Q: What is the target?

A: It is an HxlR-type helix-turn-helix domain protein from Pseudomonadota.

Q: Where does the binder sit, given these sequences?

Target: MAATHTGDTGPGAGEDAAYCRQMRLLLDRVGEKWSLLAVLALRGQPRRFNQLRRELSGISPRMLARSLRGLERDGLVSRQVYPTVPPQVDYALTSLGQSLLQPVDALMQWAWAHQPQMDQARSDFDAQQQDADEAPL

Starting minibinder: PFNPFALSRRDQARVARRALRRLRGRLRGMSREEARREFQRAVREAAEEVEASDDEEDDEALQIALIRFLLLYLYLFFP

Predicted structure:
Amino acid sequence: MAATHTGDTGPGAGEDAAYCRQMRLLLDRVGEKWSLLAVLALRGQPRRFNQLRRELSGISPRMLARSLRGLERDGLVSRQVYPTVPPQVDYALTSLGQSLLQPVDALMQWAWAHQPQMDQARSDFDAQQQDADEAPL
Amino acid sequence: PFNPFALSRRDQARVARRALRRLRGRLRGMSREEARREFQRAVREAAEEVEASDDEEDDEALQIALIRFLLLYLYLFFP
Repeated sequence: MAATHTGDTGPGAGEDAAYCRQMRLLLDRVGEKWSLLAVLALRGQPRRFNQLRRELSGISPRMLARSLRGLERDGLVSRQVYPTVPPQVDYALTSLGQSLLQPVDALMQWAWAHQPQMDQARSDFDAQQQDADEAPL
Repeated sequence: PFNPFALSRRDQARVARRALRRLRGRLRGMSREEARREFQRAVREAAEEVEASDDEEDDEALQIALIRFLLLYLYLFFP
């Protein structure tokens, strides 16, 4: 049971709830595989929709469009239309989207550095589960 | 300890291209755990080749290789 801050002395309670909501939304984007992959694929230069689809092998057109709309809504990706014949539409990282690459790079570095430990832990767990499932008779 | 994601962008791409070449056709039929180990081995060997060589590589080819390398890495390590 948490004491409810009714605006009495704790402006932090409202800030905590808003912060948790913001963190949940961000984690939904970073934890959504296709949105993360799209951000990584846009690193360095703009891409057209069909270029992204080919680079993100296995993504459906609907899923890619949904991911790009979400990224655009969050201000991480911009959609650019060039007046060519036919018109060209490019997707690119915004400055905010570019800033997301630093924490993503850090996560990839962490995952690489600790993959052997995680593989060993998974192997140990699987061996213990097999022994437990074959409990002594 | 060696970490390919700590290298410069260009060196990551040079390692990525060589690692993908080493892995061509070799992950088919492997379990995910076996594929992860083979991937890490190929990356370490590619890094040694990059240190021993001063190849001139096309910037476009390096960029494509880096994107494909990153997608394969995410597929194997973040299923």

A: It covers a mostly helical patch including the target's L36, L37, L40, M108, Q109, W112, Q115 and D119. All structures and outcomes here come from predictions, and real binding may differ. Each variant is compared with the template, the best design so far.

Q: What happens with N3Y, P4L and Q40T? In the binder's opening loop, N3 hydrogen-bonds to the backbone of target Q109, and both N3 and P4 lie against target W112. Q40, in helix 2, touches target Q115.

A: Computed binding goes down sharply, and the binder has no reliable placement. The blame cannot be assigned to any one change.

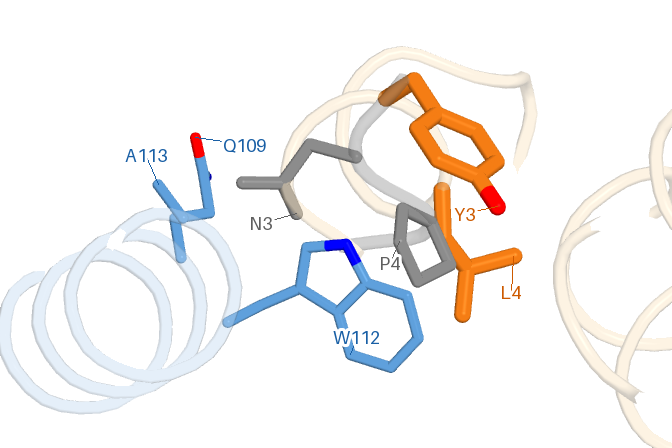
N3Y and P4L overlaid on the template's pose near target Q109, W112 and A113, with old side chains gray, new ones orange and target residues blue. These views use one predicted model apiece and draw its polar contacts as dashes; the text counts only contacts that most of the models share.

Q: And N3D alone, at that same contact with target Q109 and W112?

A: Predicted affinity is far lower, with no trustworthy pose. Aspartate matches asparagine in size but cannot donate a side-chain hydrogen bond, which the target backbone probably needs.

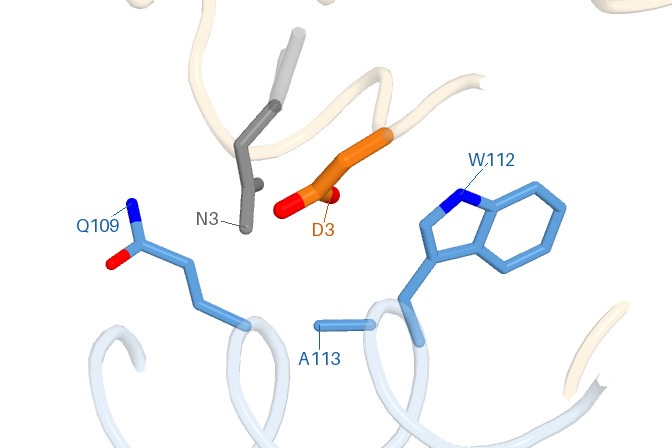
N3D beside target Q109, W112 and A113.

Q: What about A6S, where the loop alanine only grazes target Q109?

A: The predicted effect is positive, and this becomes the template. Serine also only grazes Q109, but binder Q40 gains a hydrogen bond to the backbone of target W112, and binder R36 settles against target Q115. Any benefit seems indirect.

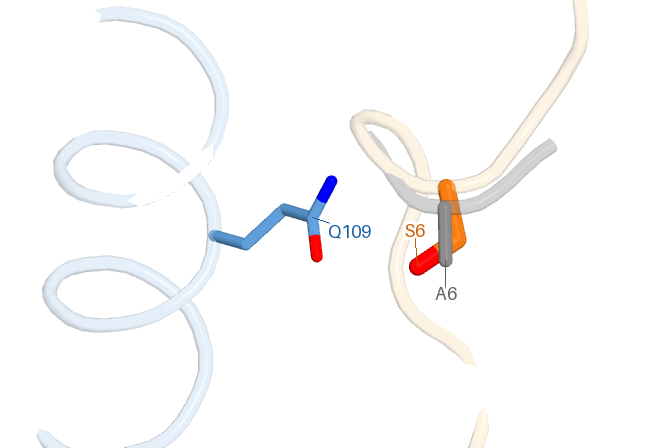
A6S next to target Q109.

Q: In helix 2, R36 touches target Q115 and forms a salt bridge with D119. How does R36F fare?

A: It is a much poorer predicted binder. Phenylalanine still meets Q115 but cannot pair with D119, and binder Q40 loses its hydrogen bond. The positive charge probably matters here.

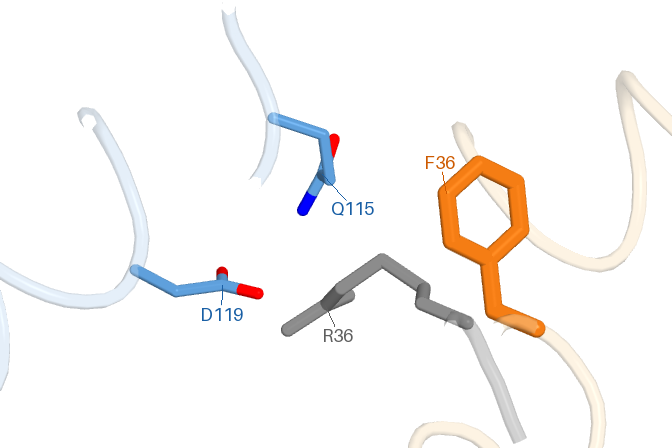
R36F with target Q115 and D119.

Q: Y75, in helix 3, brushes target K33. What does Y75R do?

A: Computed binding goes down. Arginine finds no lasting contact, and the binder loses both Q40's hydrogen bond and L70's packing on target L40. A positive charge near the lysine may be unwelcome.

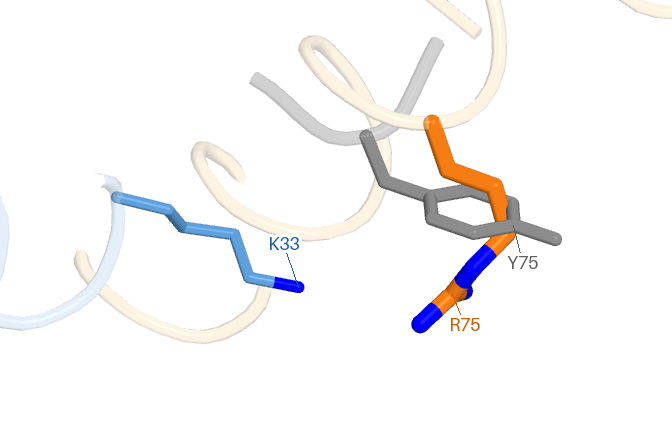
Y75R near target K33.

Q: Binder Q40 now rests on target W112 and hydrogen-bonds to its backbone. What about Q40D?

A: The predicted effect is strongly negative, and no dependable pose emerges. Aspartate is shorter, negatively charged and not a donor, so it probably cannot replace that bond.

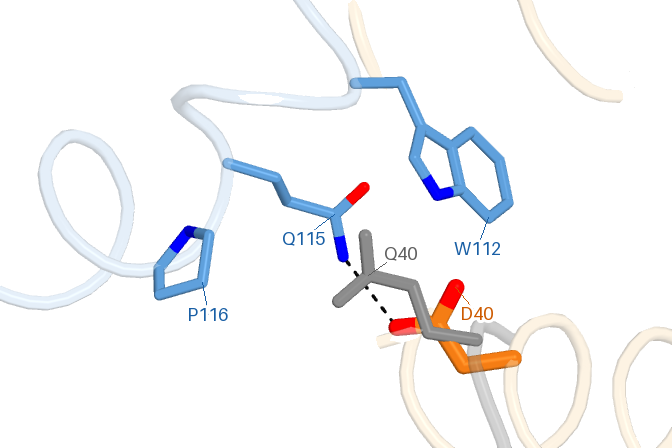
Q40D among target W112, Q115 and P116.

Q: F39, also in helix 2, lies against target W112. What follows from F39A?

A: Predicted affinity is much lower, and the placement becomes uncertain. A methyl group likely leaves a gap where the ring met the tryptophan.

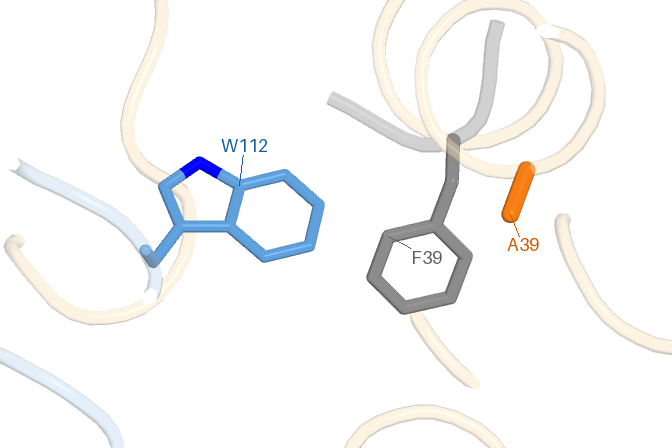
F39A beside target W112.

Q: How about N3L, Y73I and L74N? N3 contacts target Q109 and W112. In helix 3, Y73 hydrogen-bonds to the backbone of target M108 and W112, while L74 packs against target L36 and L37.

A: Computed binding goes down steeply, leaving no credible pose. The changes remove hydrogen-bond donors and put a polar group against leucines, any of which could hurt.

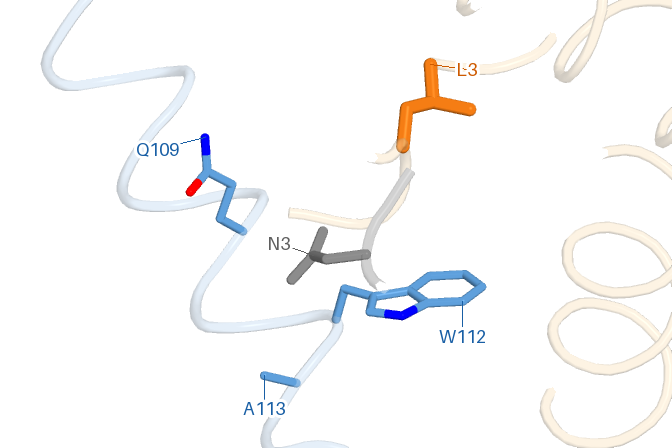
N3L overlaid on the template's pose near target Q109, W112 and A113.

Q: And L70F, Y73E and F78M? L70, in helix 3, meets target L40, Y73 holds the same backbone bonds, and F78, in the tail, touches target A111.

A: This is a far poorer predicted binder, again without a reliable pose. Glutamate cannot donate as the tyrosine hydroxyl does, though the other changes may contribute.

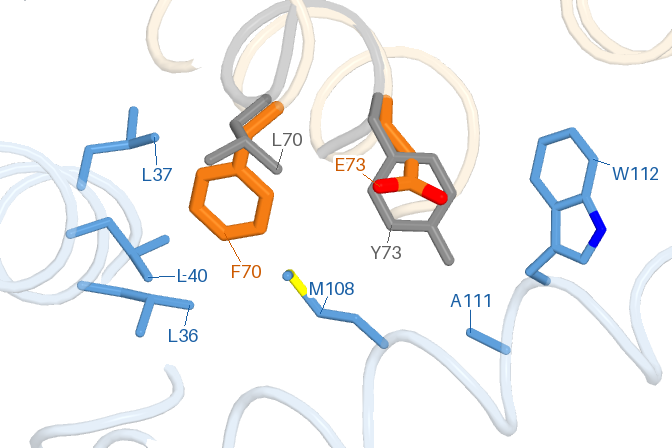
L70F and Y73E overlaid on the template's pose near target L36, L37, L40, M108, A111 and W112.

Q: What about I64V, L71A and Y75Q, all in helix 3? I64 grazes target E55, L71 packs against target W34 and L37, and Y75 brushes target K33.

A: Computed binding goes up greatly, and all three changes enter the template. V64 packs against E55, A71 keeps L37, and Q75 has no stable contact. Binder Q63 gains a hydrogen bond to E55. Smaller side chains may let the helix seat better, but no single change can be credited.

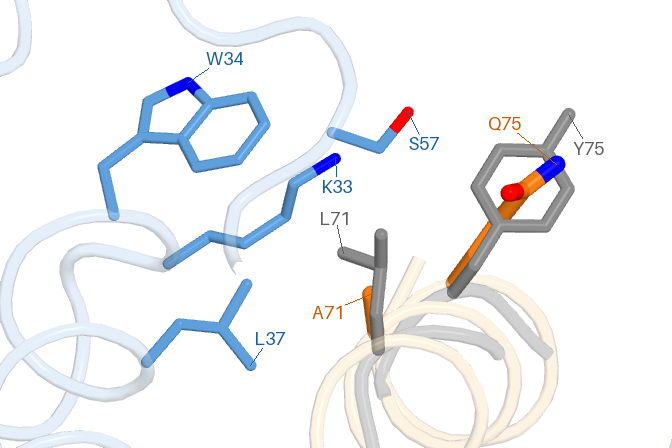
L71A and Y75Q near target K33, W34, L37 and S57.

Q: What do E33F, F39W and Y73R do? Binder E33, in helix 2, sits against the like-charged target D119. F39 meets target W112, and Y73 bonds to the backbone of target M108 and W112.

A: The predicted effect is strongly negative. The pose moves, F33 has no steady partner, and W39 only skims target Q115 and D119. R73 forms a salt bridge with D119, but binder F2 and N3 lose their hydrogen bonds. The new charge pair apparently cannot compensate.

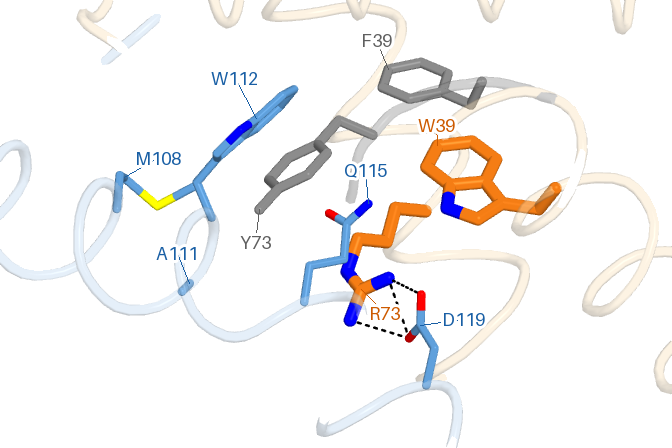
Y73R and F39W near target M108, A111, W112, Q115 and D119.

Q: And S6A, E33R and Q40D? S6 grazes target Q109, E33 adjoins target D119, and Q40 bonds to the backbone of target W112.

A: Predicted affinity is far lower. A6 still grazes Q109, R33 only brushes target S123 rather than pairing with D119, and D40 hardly reaches W112. Q40D was damaging alone, making it a likely contributor.

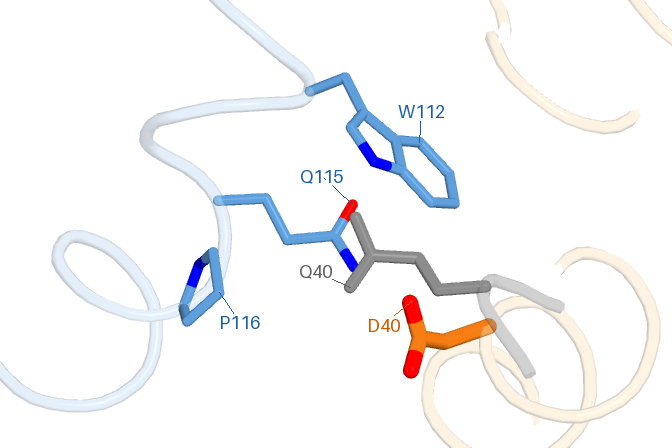
Q40D beside target W112, Q115 and P116.

Q: How do N3D, F5S and Q40E fare? N3 and Q40 hold their bonds to the target backbone, while F5, in the opening loop, covers target M108, Q109 and W112.

A: Computed binding goes down a long way. In a shifted pose, D3 loses contact, S5 just skims target Q109 and A113, and E40 lies near the like-charged target D119. Losing donors and an aromatic ring plausibly loosens the grip around W112.

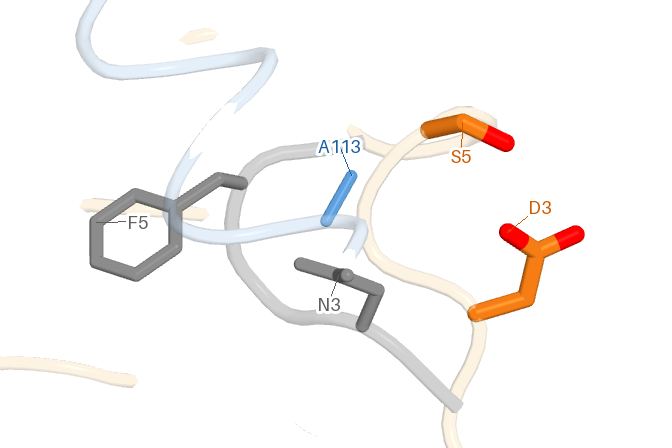
F5S and N3D near target A113, with the old binder overlaid on the new pose.

Q: What about F2W, F39G and R68M? F2 and F39 pack against target W112, and F2's backbone hydrogen-bonds to it. R68, in helix 3, brushes target E55 and S57.

A: The variant is a much poorer predicted binder. W2 keeps the packing without the bond, while G39 and M68 make no lasting contact. Given F39A, removing that ring is a likely cause, though it is not isolated here.

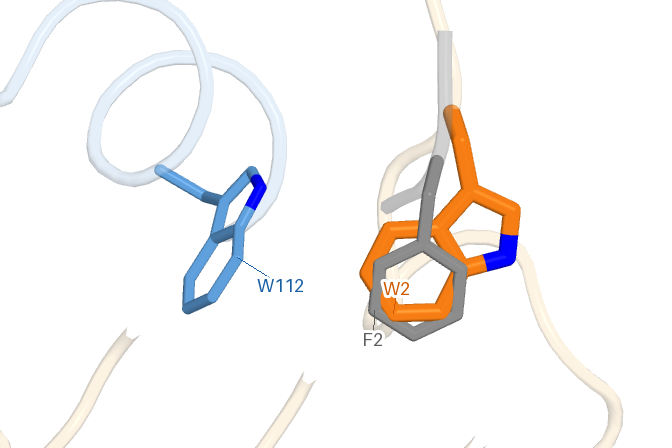
F2W against target W112.

Q: What does Q40R do to the binder's bond with the backbone of target W112?

A: Predicted affinity is about the same, so the template stays. Arginine keeps the bond and the packing, and also touches target P116. This suggests the position needs a long hydrogen-bond donor.

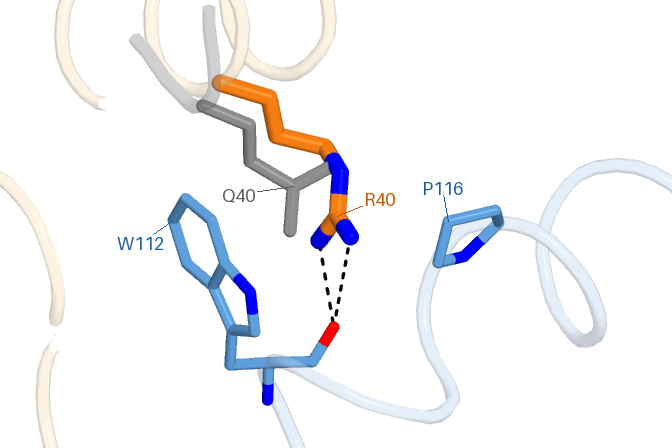
Q40R with target W112 and P116.

Q: And L66Y, where the helix 3 leucine has no regular target contact?

A: The predicted effect is essentially neutral, and the change is not kept. Tyrosine finds no partner either, which probably explains the tolerance, although binder I67 loses contact with target L56.

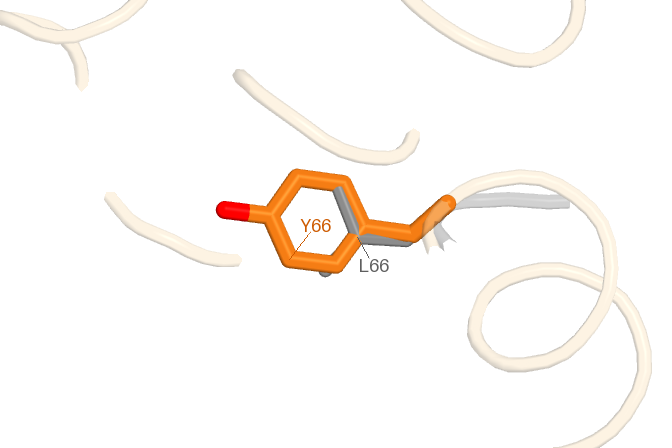
L66Y, with no target residue close enough to show.

Q: What about F39W alone, replacing the ring that lies against target W112?

A: Computed binding goes down sharply. W39 still meets W112, but the pose shifts, and packing is lost between binder F2 and W112 and between binder N3 and target Q109. Since alanine also fares badly, the space seems sized for phenylalanine.

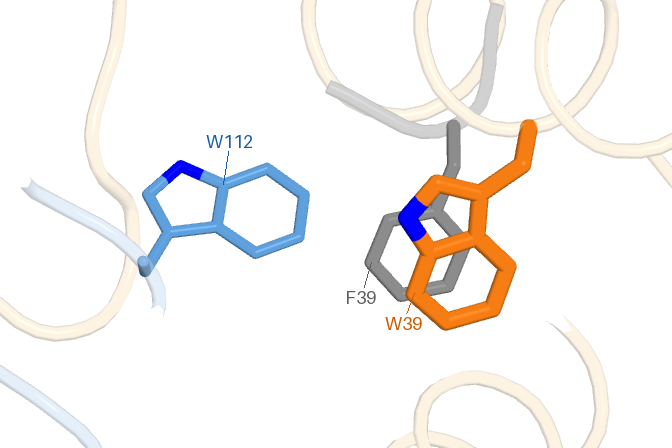
F39W against target W112.

Q: Which design is best overall?

A: The one carrying A6S, I64V, L71A and Y75Q, a far better predicted binder than the start, with a confidently modelled interface.

Final sequence: PFNPFSLSRRDQARVARRALRRLRGRLRGMSREEARREFQRAVREAAEEVEASDDEEDDEALQVALIRFLALYLQLFFP

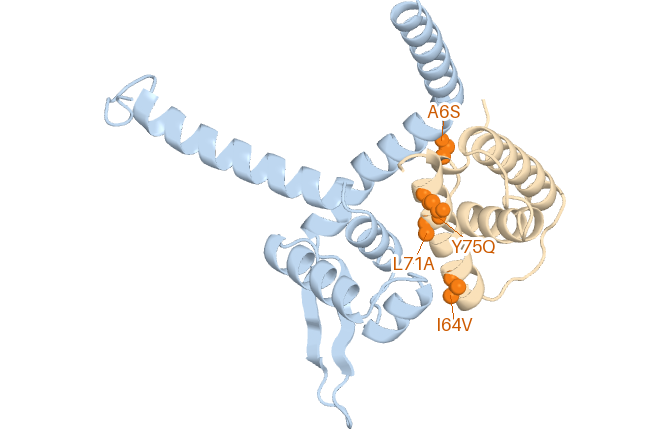
The final complex, with the target pale blue, the binder pale orange and the side chains that differ from the start as orange spheres.

Q: What does this target want from a binder?

A: The predictions favor a close fit around target W112, supplied by binder F2, P4, F5, F39 and V43, with phenylalanine at 39. They favor donors to the target backbone: asparagine at 3, glutamine or arginine at 40 and, from combined changes only, tyrosine at 73. Binder R36 provides a positive partner for target D119.

Along helix 3, nonpolar I67, L70, A71 and L74 cover target L36, L37, L40 and A41, while Q63 and V64 meet target E55. Smaller residues at binder positions 64, 71 and 75 are favored as a set, as is serine at 6.

The predictions argue against acidic residues at binder positions 3 and 40, shrinking or enlarging F39, replacing the charge at 36 with an aromatic ring, and arginine at 75.